# Mutational analysis of a minibinder against a bacterial four-helix bundle protein

Target, a bacterial four-helix bundle protein: MARDFRKIIAWQKADDYVIEVYRLTGKLFPPEERFGLISQIRSAAVSVAANIAEGSGRESLQDFRRFVFQAQGSLSEVEYYLHLANRLGYVKEEEFLRLESERAEVGRTVQGFIYWLDSQIRIGRTS

Starting minibinder: SLKAILRNYEDTVYNTGMFLDSIKEAITKVPDPEKALEEVEILLEGLGKFLKYQKKQFKILIAEAKAEAAAQ

The predicted pose of the binder on its target:
């Protein structure tokens, strides 16, 4: 089933979060991390929104669900990278807590979408 | 924070709406009554699971907001 991912709240929040990650890493991370941690955290953040978008274009809701779970995996990667950036001193405690709170909000919204997808699969929607 | 709780409330309203819309569609648009009733039952069960999850998230957010208030 092809869905308009732009209307999915989980995607909207993930997309906004990507912008914040780009802004933060450009402002706070040292240039020597450009091909290291900057690249890694940006890739993980992009993957959250990108997986939801790709899943929305898949033929089946089972495939859609699989890609949404991959987005959850990418959120876990971002969680680790934020933790590491904080430990390395790039991101101070106040900013770290703010970005982690925003990441958790995306996570809650993605999980809510999964509950809805599970119900659609159970009632026999296919595409 | 209270802002985080409000946002989770808004997410709860939005997702509940999606479940209710699906239930309305099952009642009004599924031609076989036996299938329609089965879909409603499954959708209500899904809504219940979602709300149980949201209750847990509200408890976490409330605890965090209380800790923030106590630290001020």
């Amino acid at each position: 089933m092809a869905r308009d991912f732009r209307k999915i709240i989980a995607w909207q929040k993930a997309d906004d979060y990507v912008i914040e990650v780009y802004r933060l890493t450009g402002k706070l991370f040292p240039p020597e991390e450009r091909f290291g941690l900057i690249s890694q955290i940006r890739s993980a953040a992009v993957s959250v929104a990108a997986n939801i978008a790709e899943g929305s274009g898949r033929e089946s809701l089972q495939d859609f669900r699989r890609f949404v779970f991959q987005a959850q995996g990418s959120l876990s990667e971002v969680e680790y990278y934020l933790h590491l950036a904080n430990r390395l001193g790039y991101v101070k405690e106040e900013e770290f807590l703010r970005l982690e709170s925003e990441r958790a909000e995306v996570g809650r919204t993605v999980q809510g979408f999964i509950y809805w997808l599970d119900s659609q699969i159970r009632i026999g929607r296919t595409s | 924070s209270l802002k985080a709780i409000l946002r989770n409330y808004e997410d709860t309203v939005y997702n509940t709406g999606m479940f209710l819309d699906s239930i309305k569609e099952a009642i009004t648009k599924v031609p076989d009554p036996e299938k329609a009733l089965e879909e409603v039952e499954i959708l209500l069960e899904g809504l219940g699971k979602f709300l149980k999850y949201q209750k847990k998230q509200f408890k976490i957010l409330i605890a965090e907001a209380k800790a923030e208030a106590a630290a001020q």

All structures and changes in binding described here are computed predictions, not measurements.

## 1. N8R+F50Y

N8R+F50Y ranks worse than the starting sequence, which remains the working design. On binder helix 1, R8 presses against target R108, which N8 only grazed, bringing positive charges together. On helix 2, Y50 keeps the phenylalanine's contacts with target G112 and Y115. Binder R7 and D11 lose their salt bridges to target E105 and K13, although D11 gains one to R108. This rearrangement may be costly, but neither mutation is tested alone.

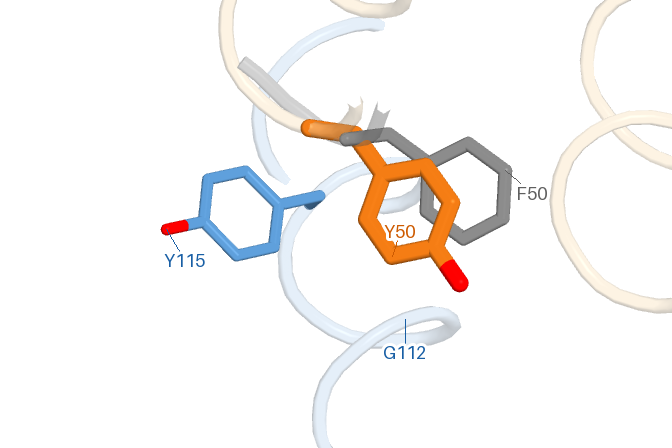
F50Y beside target G112 and Y115, with the old side chain gray, the new one orange and target residues blue. Only one of the repeated predictions is pictured each time, with dashes for its possible hydrogen bonds; the description keeps to bonds found in a majority of the models.

## 2. F19W+F50I

This variant is predicted to be strongly deleterious. On helix 1, W19 retains target W116 but loses Y115, while I50 leaves target G112 and Y115 for I9. The binder shifts, and its K49 also loses Y115. The original phenylalanines probably help seat both helices around that target ring.

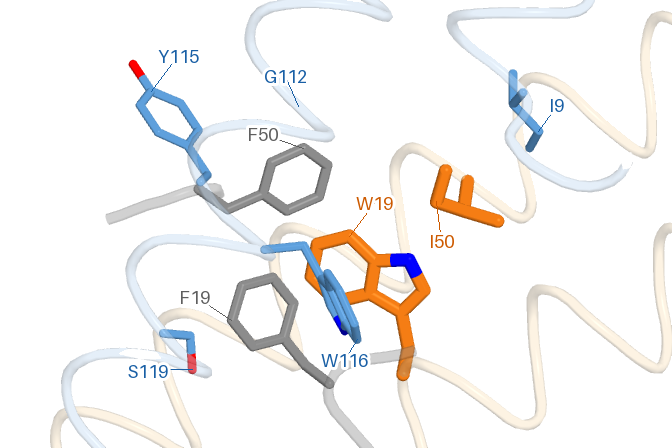
F19W and F50I with target I9, G112, Y115 and W116.

## 3. E39R+L61V

E39R+L61V ranks far worse. Both sites lie on helix 2. R39 still contacts target I123, but the charge reversal removes the salt bridge to target R125. The shorter V61 scarcely reaches target R108, against which leucine rested. Either change could account for the decline.

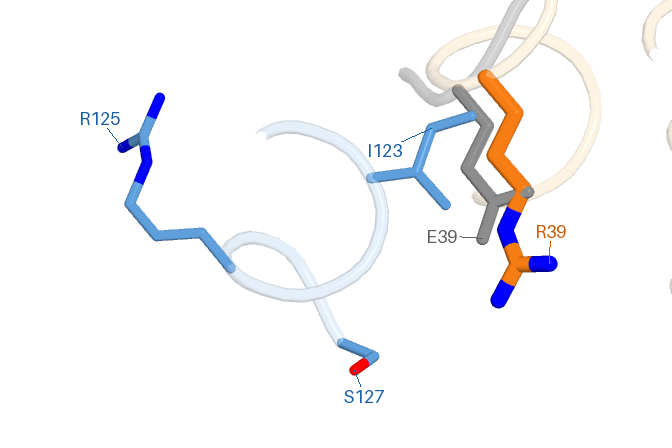
E39R near target I123 and R125.

## 4. Y53F

Y53F is predicted to be neutral and is not adopted. The ring, on helix 2, stays against target Q111 and Y115 and adds contact with R108. The tyrosine hydroxyl therefore appears dispensable.

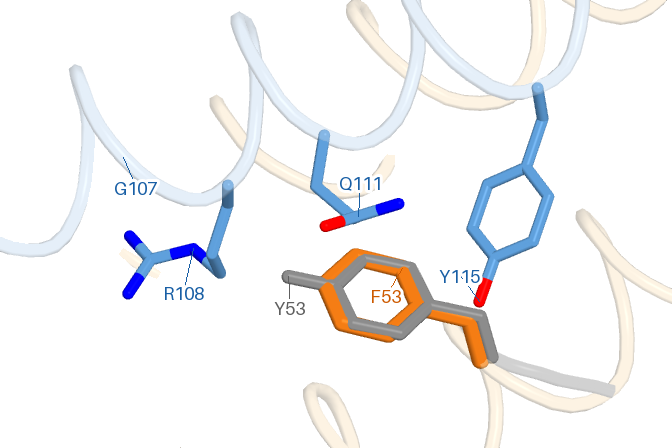
Y53F among target R108, Q111 and Y115.

## 5. Y14H+E39N

Y14H+E39N is expected to enhance affinity and becomes the working design. H14, on helix 1, lies against target I9 as tyrosine did. N39 keeps target I123 but gives up the salt bridge to R125, which is evidently not essential. Binder N15 gains a hydrogen bond to the backbone of target G112. That bond may contribute, but the benefit cannot be assigned to either mutation.

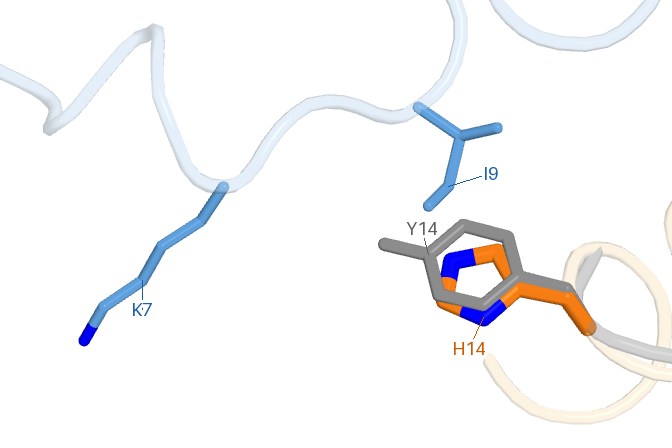
Y14H beside target K7 and I9.

## 6. D11I

Relative to the new working design, D11I ranks worse. The aspartate, on helix 1, forms a salt bridge with target K13 and a hydrogen bond with T109, whereas isoleucine offers both only nonpolar contact. Binder N15 also loses its bond to target G112. These polar interactions seem to outweigh any repulsion between D11 and target E105.

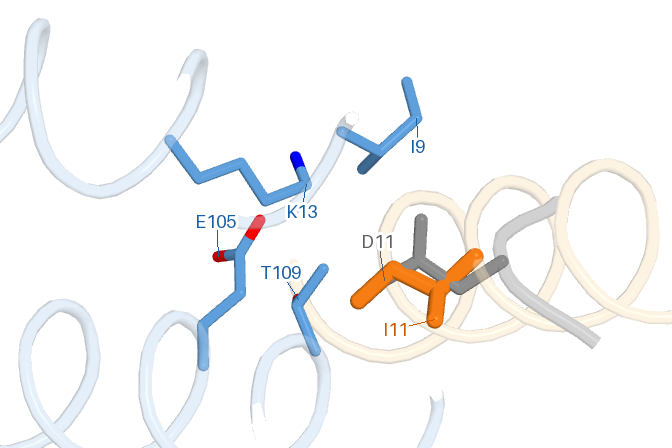
D11I with target K13, E105 and T109.

## 7. K49G+Q57R

A large reduction in affinity is expected for this pair on helix 2. G49 gives up nearly all of the lysine's contact with target Y115, and glycine tends to destabilize helices. R57 rests on target R108, as glutamine did, and hydrogen-bonds to its backbone, but brings positive charge near both R108 and K13. Binder D11 also loses its salt bridge to K13. Lost packing and repulsion are both plausible causes.

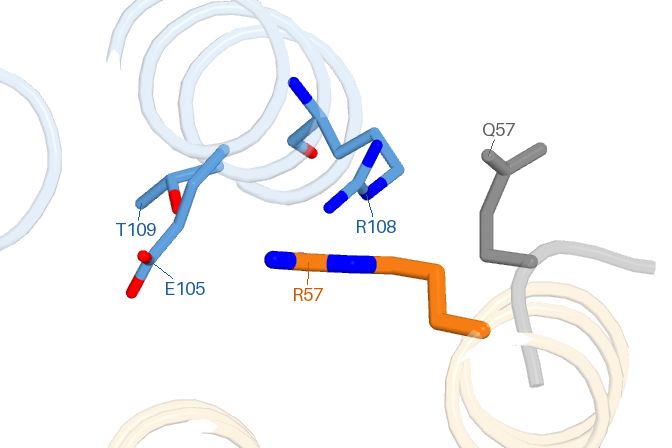
Q57R near target E105, R108 and T109.

## 8. R7H+S22P

R7H+S22P ranks far below the working design. H7 still touches target E105, but a hydrogen bond replaces the salt bridge. P22 loses the serine's hydrogen bond to target Q120 and, lacking a backbone NH, may distort helix 1. Polar contacts thus change at both ends of that helix's binding face, and their effects cannot be separated.

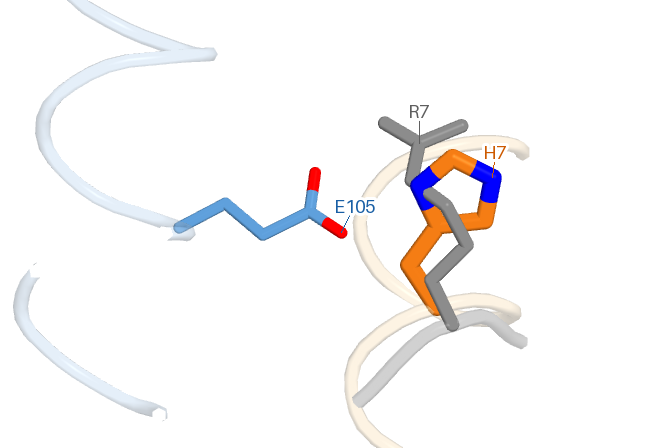
R7H beside target E105.

## 9. N8H+D11N

This combination is predicted to be strongly deleterious. H8, like the asparagine before it, only brushes target R108. N11 touches target T109 but loses the hydrogen bond to it and the salt bridge to K13. Asparagine is close to aspartate in shape, so the result agrees with D11I in suggesting that the charge matters, although N8H may share responsibility.

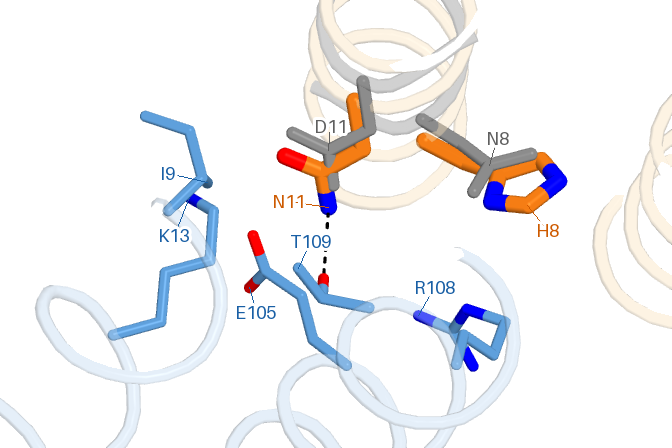
D11N and N8H with target K13, R108 and T109.

## 10. L43M

L43M is expected to reduce affinity. The methionine, on helix 2, keeps the leucine's contact with target I123 and also reaches S119, while binder M18 gains contact with target F113. These additions do not explain the decline. The less flexible leucine may simply fit better.

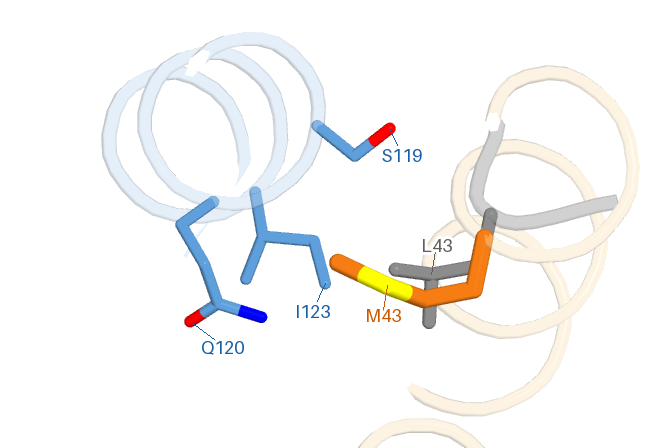
L43M near target S119, Q120 and I123.

## 11. I42G+K49Q

I42G+K49Q ranks worse. On helix 2, G42 loses the isoleucine's packing against target R122 and I123, though its backbone hydrogen-bonds to R122. Q49 stays on target Y115 and replaces the lysine's like-charge approach to R122 with a hydrogen bond. However, binder E45 loses its salt bridge to R122. The new bonds apparently do not repay these losses.

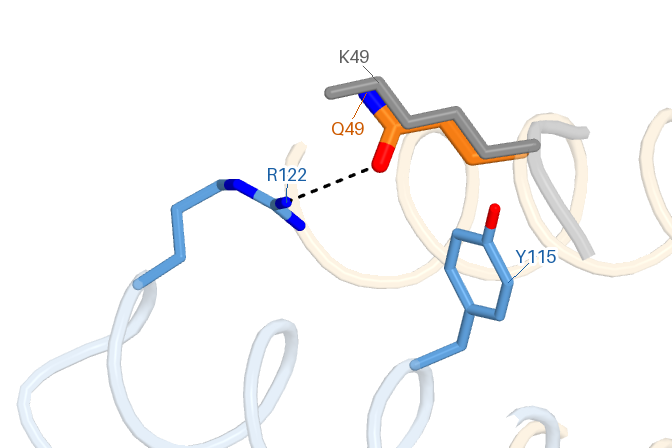
K49Q with target Y115 and R122.

## 12. N39A

N39A is predicted to be deleterious. Alanine still touches target I123, and binder E38 gains contact with target T126, so the contacts offer no clear explanation. The larger, polar asparagine may better suit this edge of the interface.

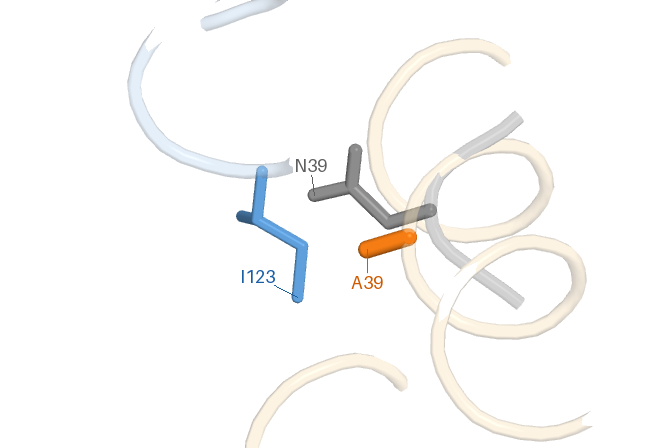
N39A beside target I123.

## 13. N15H+F50T

This variant ranks below the working design. On helix 1, H15 trades the asparagine's hydrogen bond to the target G112 backbone for one to the F113 backbone, and lies against T109 and G112. The small T50 loses target G112 and hardly reaches Y115. Removal of the phenylalanine ring is a plausible cause and could mask a benefit at position 15.

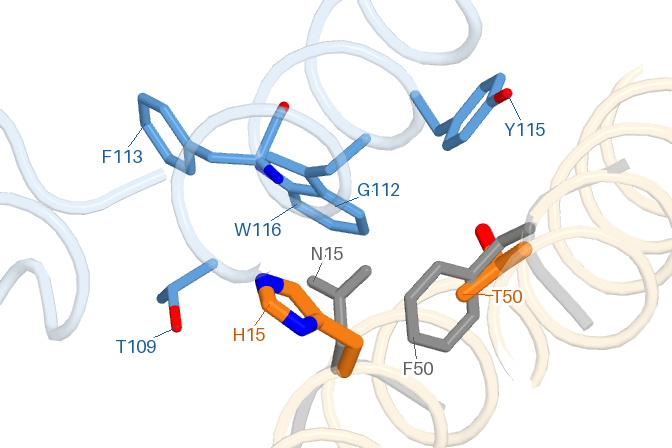
N15H and F50T with target T109, G112, F113 and Y115.

## 14. M18E

The ranking is essentially unchanged by M18E, and methionine is retained. Glutamate, on helix 1, rests against target W116 as methionine does. Its aliphatic portion may be enough to maintain this contact while the carboxylate faces solvent.

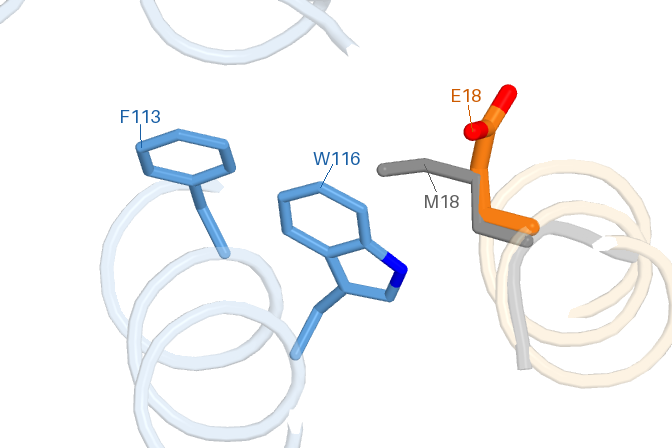
M18E near target F113 and W116.

## 15. D11R+Y53S

D11R+Y53S is expected to reduce affinity sharply. R11 forms a salt bridge with target E105, but abandons the aspartate's bonds to K13 and T109 and sits close to the positive R108. S53 keeps only target Y115, losing Q111 and R108, and binder L61 also loses R108. Relieving the like-charge pairing with E105 does not rescue the variant, and either mutation could dominate.

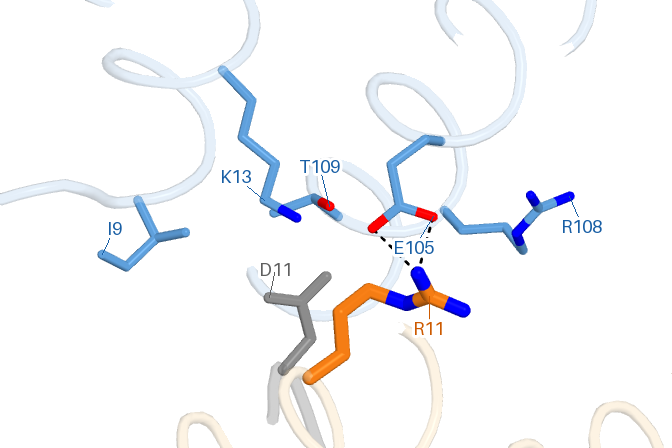
D11R among target K13, E105, R108 and T109.

## 16. Y53D

Y53D alone ranks far worse. Aspartate touches target Y115 but loses the tyrosine's contacts with R108 and Q111, and forms no salt bridge with R108. Binder N15 also loses its bond to target G112. Given the neutral Y53F, the site appears to need a broad ring to cover these side chains.

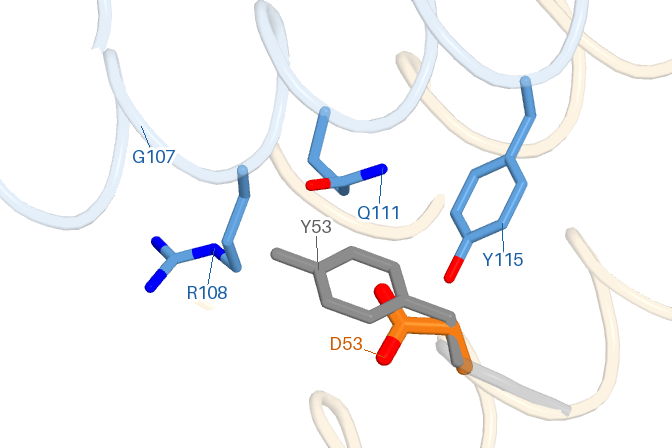
Y53D with target R108, Q111 and Y115.

## 17. F19A+K49L

The pair is predicted to be deleterious. A19 loses target Y115 and makes only glancing contact with W116, both of which phenylalanine packed against. L49 stays on Y115 and removes the positive charge near target R122. Lost aromatic packing is the likelier cause, though it is not isolated here.

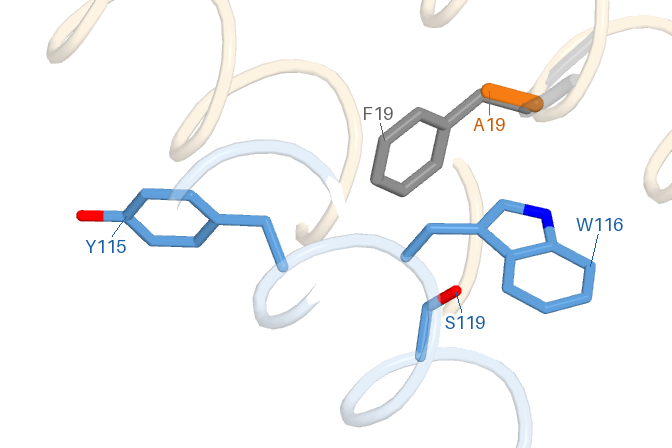
F19A beside target Y115, W116 and S119.

## 18. N15F

N15F is expected to enhance affinity and is carried forward. The asparagine's hydrogen bond to the target G112 backbone gives way to a ring lying against target I9, T109, G112 and F113. Binder D11 also gains contact with I9. Because glycine has no side chain, G112 probably leaves a hollow with largely nonpolar walls, and filling it appears more valuable than the hydrogen bond.

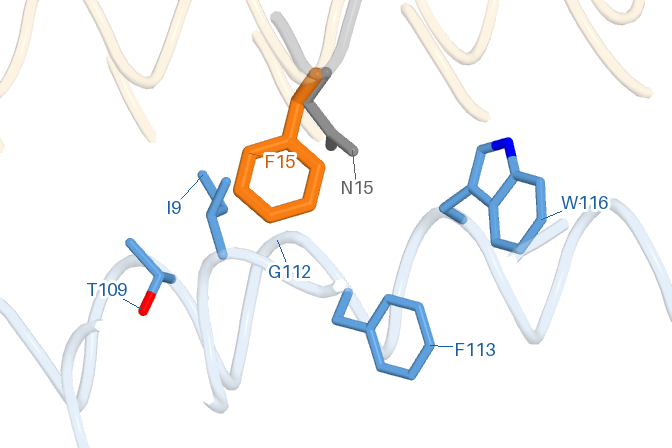
N15F among target I9, T109, G112 and F113.

## Final design

The best design carries Y14H+N15F+E39N, ranks far better than the start and has a confidently predicted interface.

Final sequence: SLKAILRNYEDTVHFTGMFLDSIKEAITKVPDPEKALENVEILLEGLGKFLKYQKKQFKILIAEAKAEAAAQ

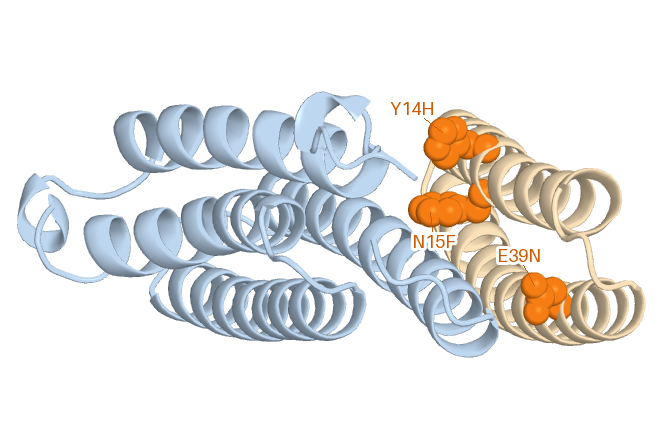
The final complex, with the target pale blue, the binder pale orange and side chains that differ from the start as orange spheres.

## What the predictions favor

The predictions favor an aromatic center. Binder F15 fits beside target I9, G112 and F113, and a tyrosine or phenylalanine at binder position 53 covers target R108, Q111 and Y115. Both preferences rest on single mutations. Binder F19, against target Y115 and W116, and F50, against G112 and Y115, also appear worth keeping, although they are replaced only in paired variants.

Around this center, the predictions favor aspartate at binder position 11, opposite target K13 and T109. Near target I123, leucine is preferred to methionine at binder position 43, and asparagine to alanine at 39. Binder position 18 accepts methionine or glutamate. Less direct evidence supports keeping binder H14, I42 and L61 for packing, and the salt bridges from binder R7 and E45 to target E105 and R122.

Changes to avoid are shrinking the central rings and removing the negative charge at binder position 11. Added positive charge near target R108, and glycine or proline within the binder helices, also accompany poorer predictions, though always alongside another mutation.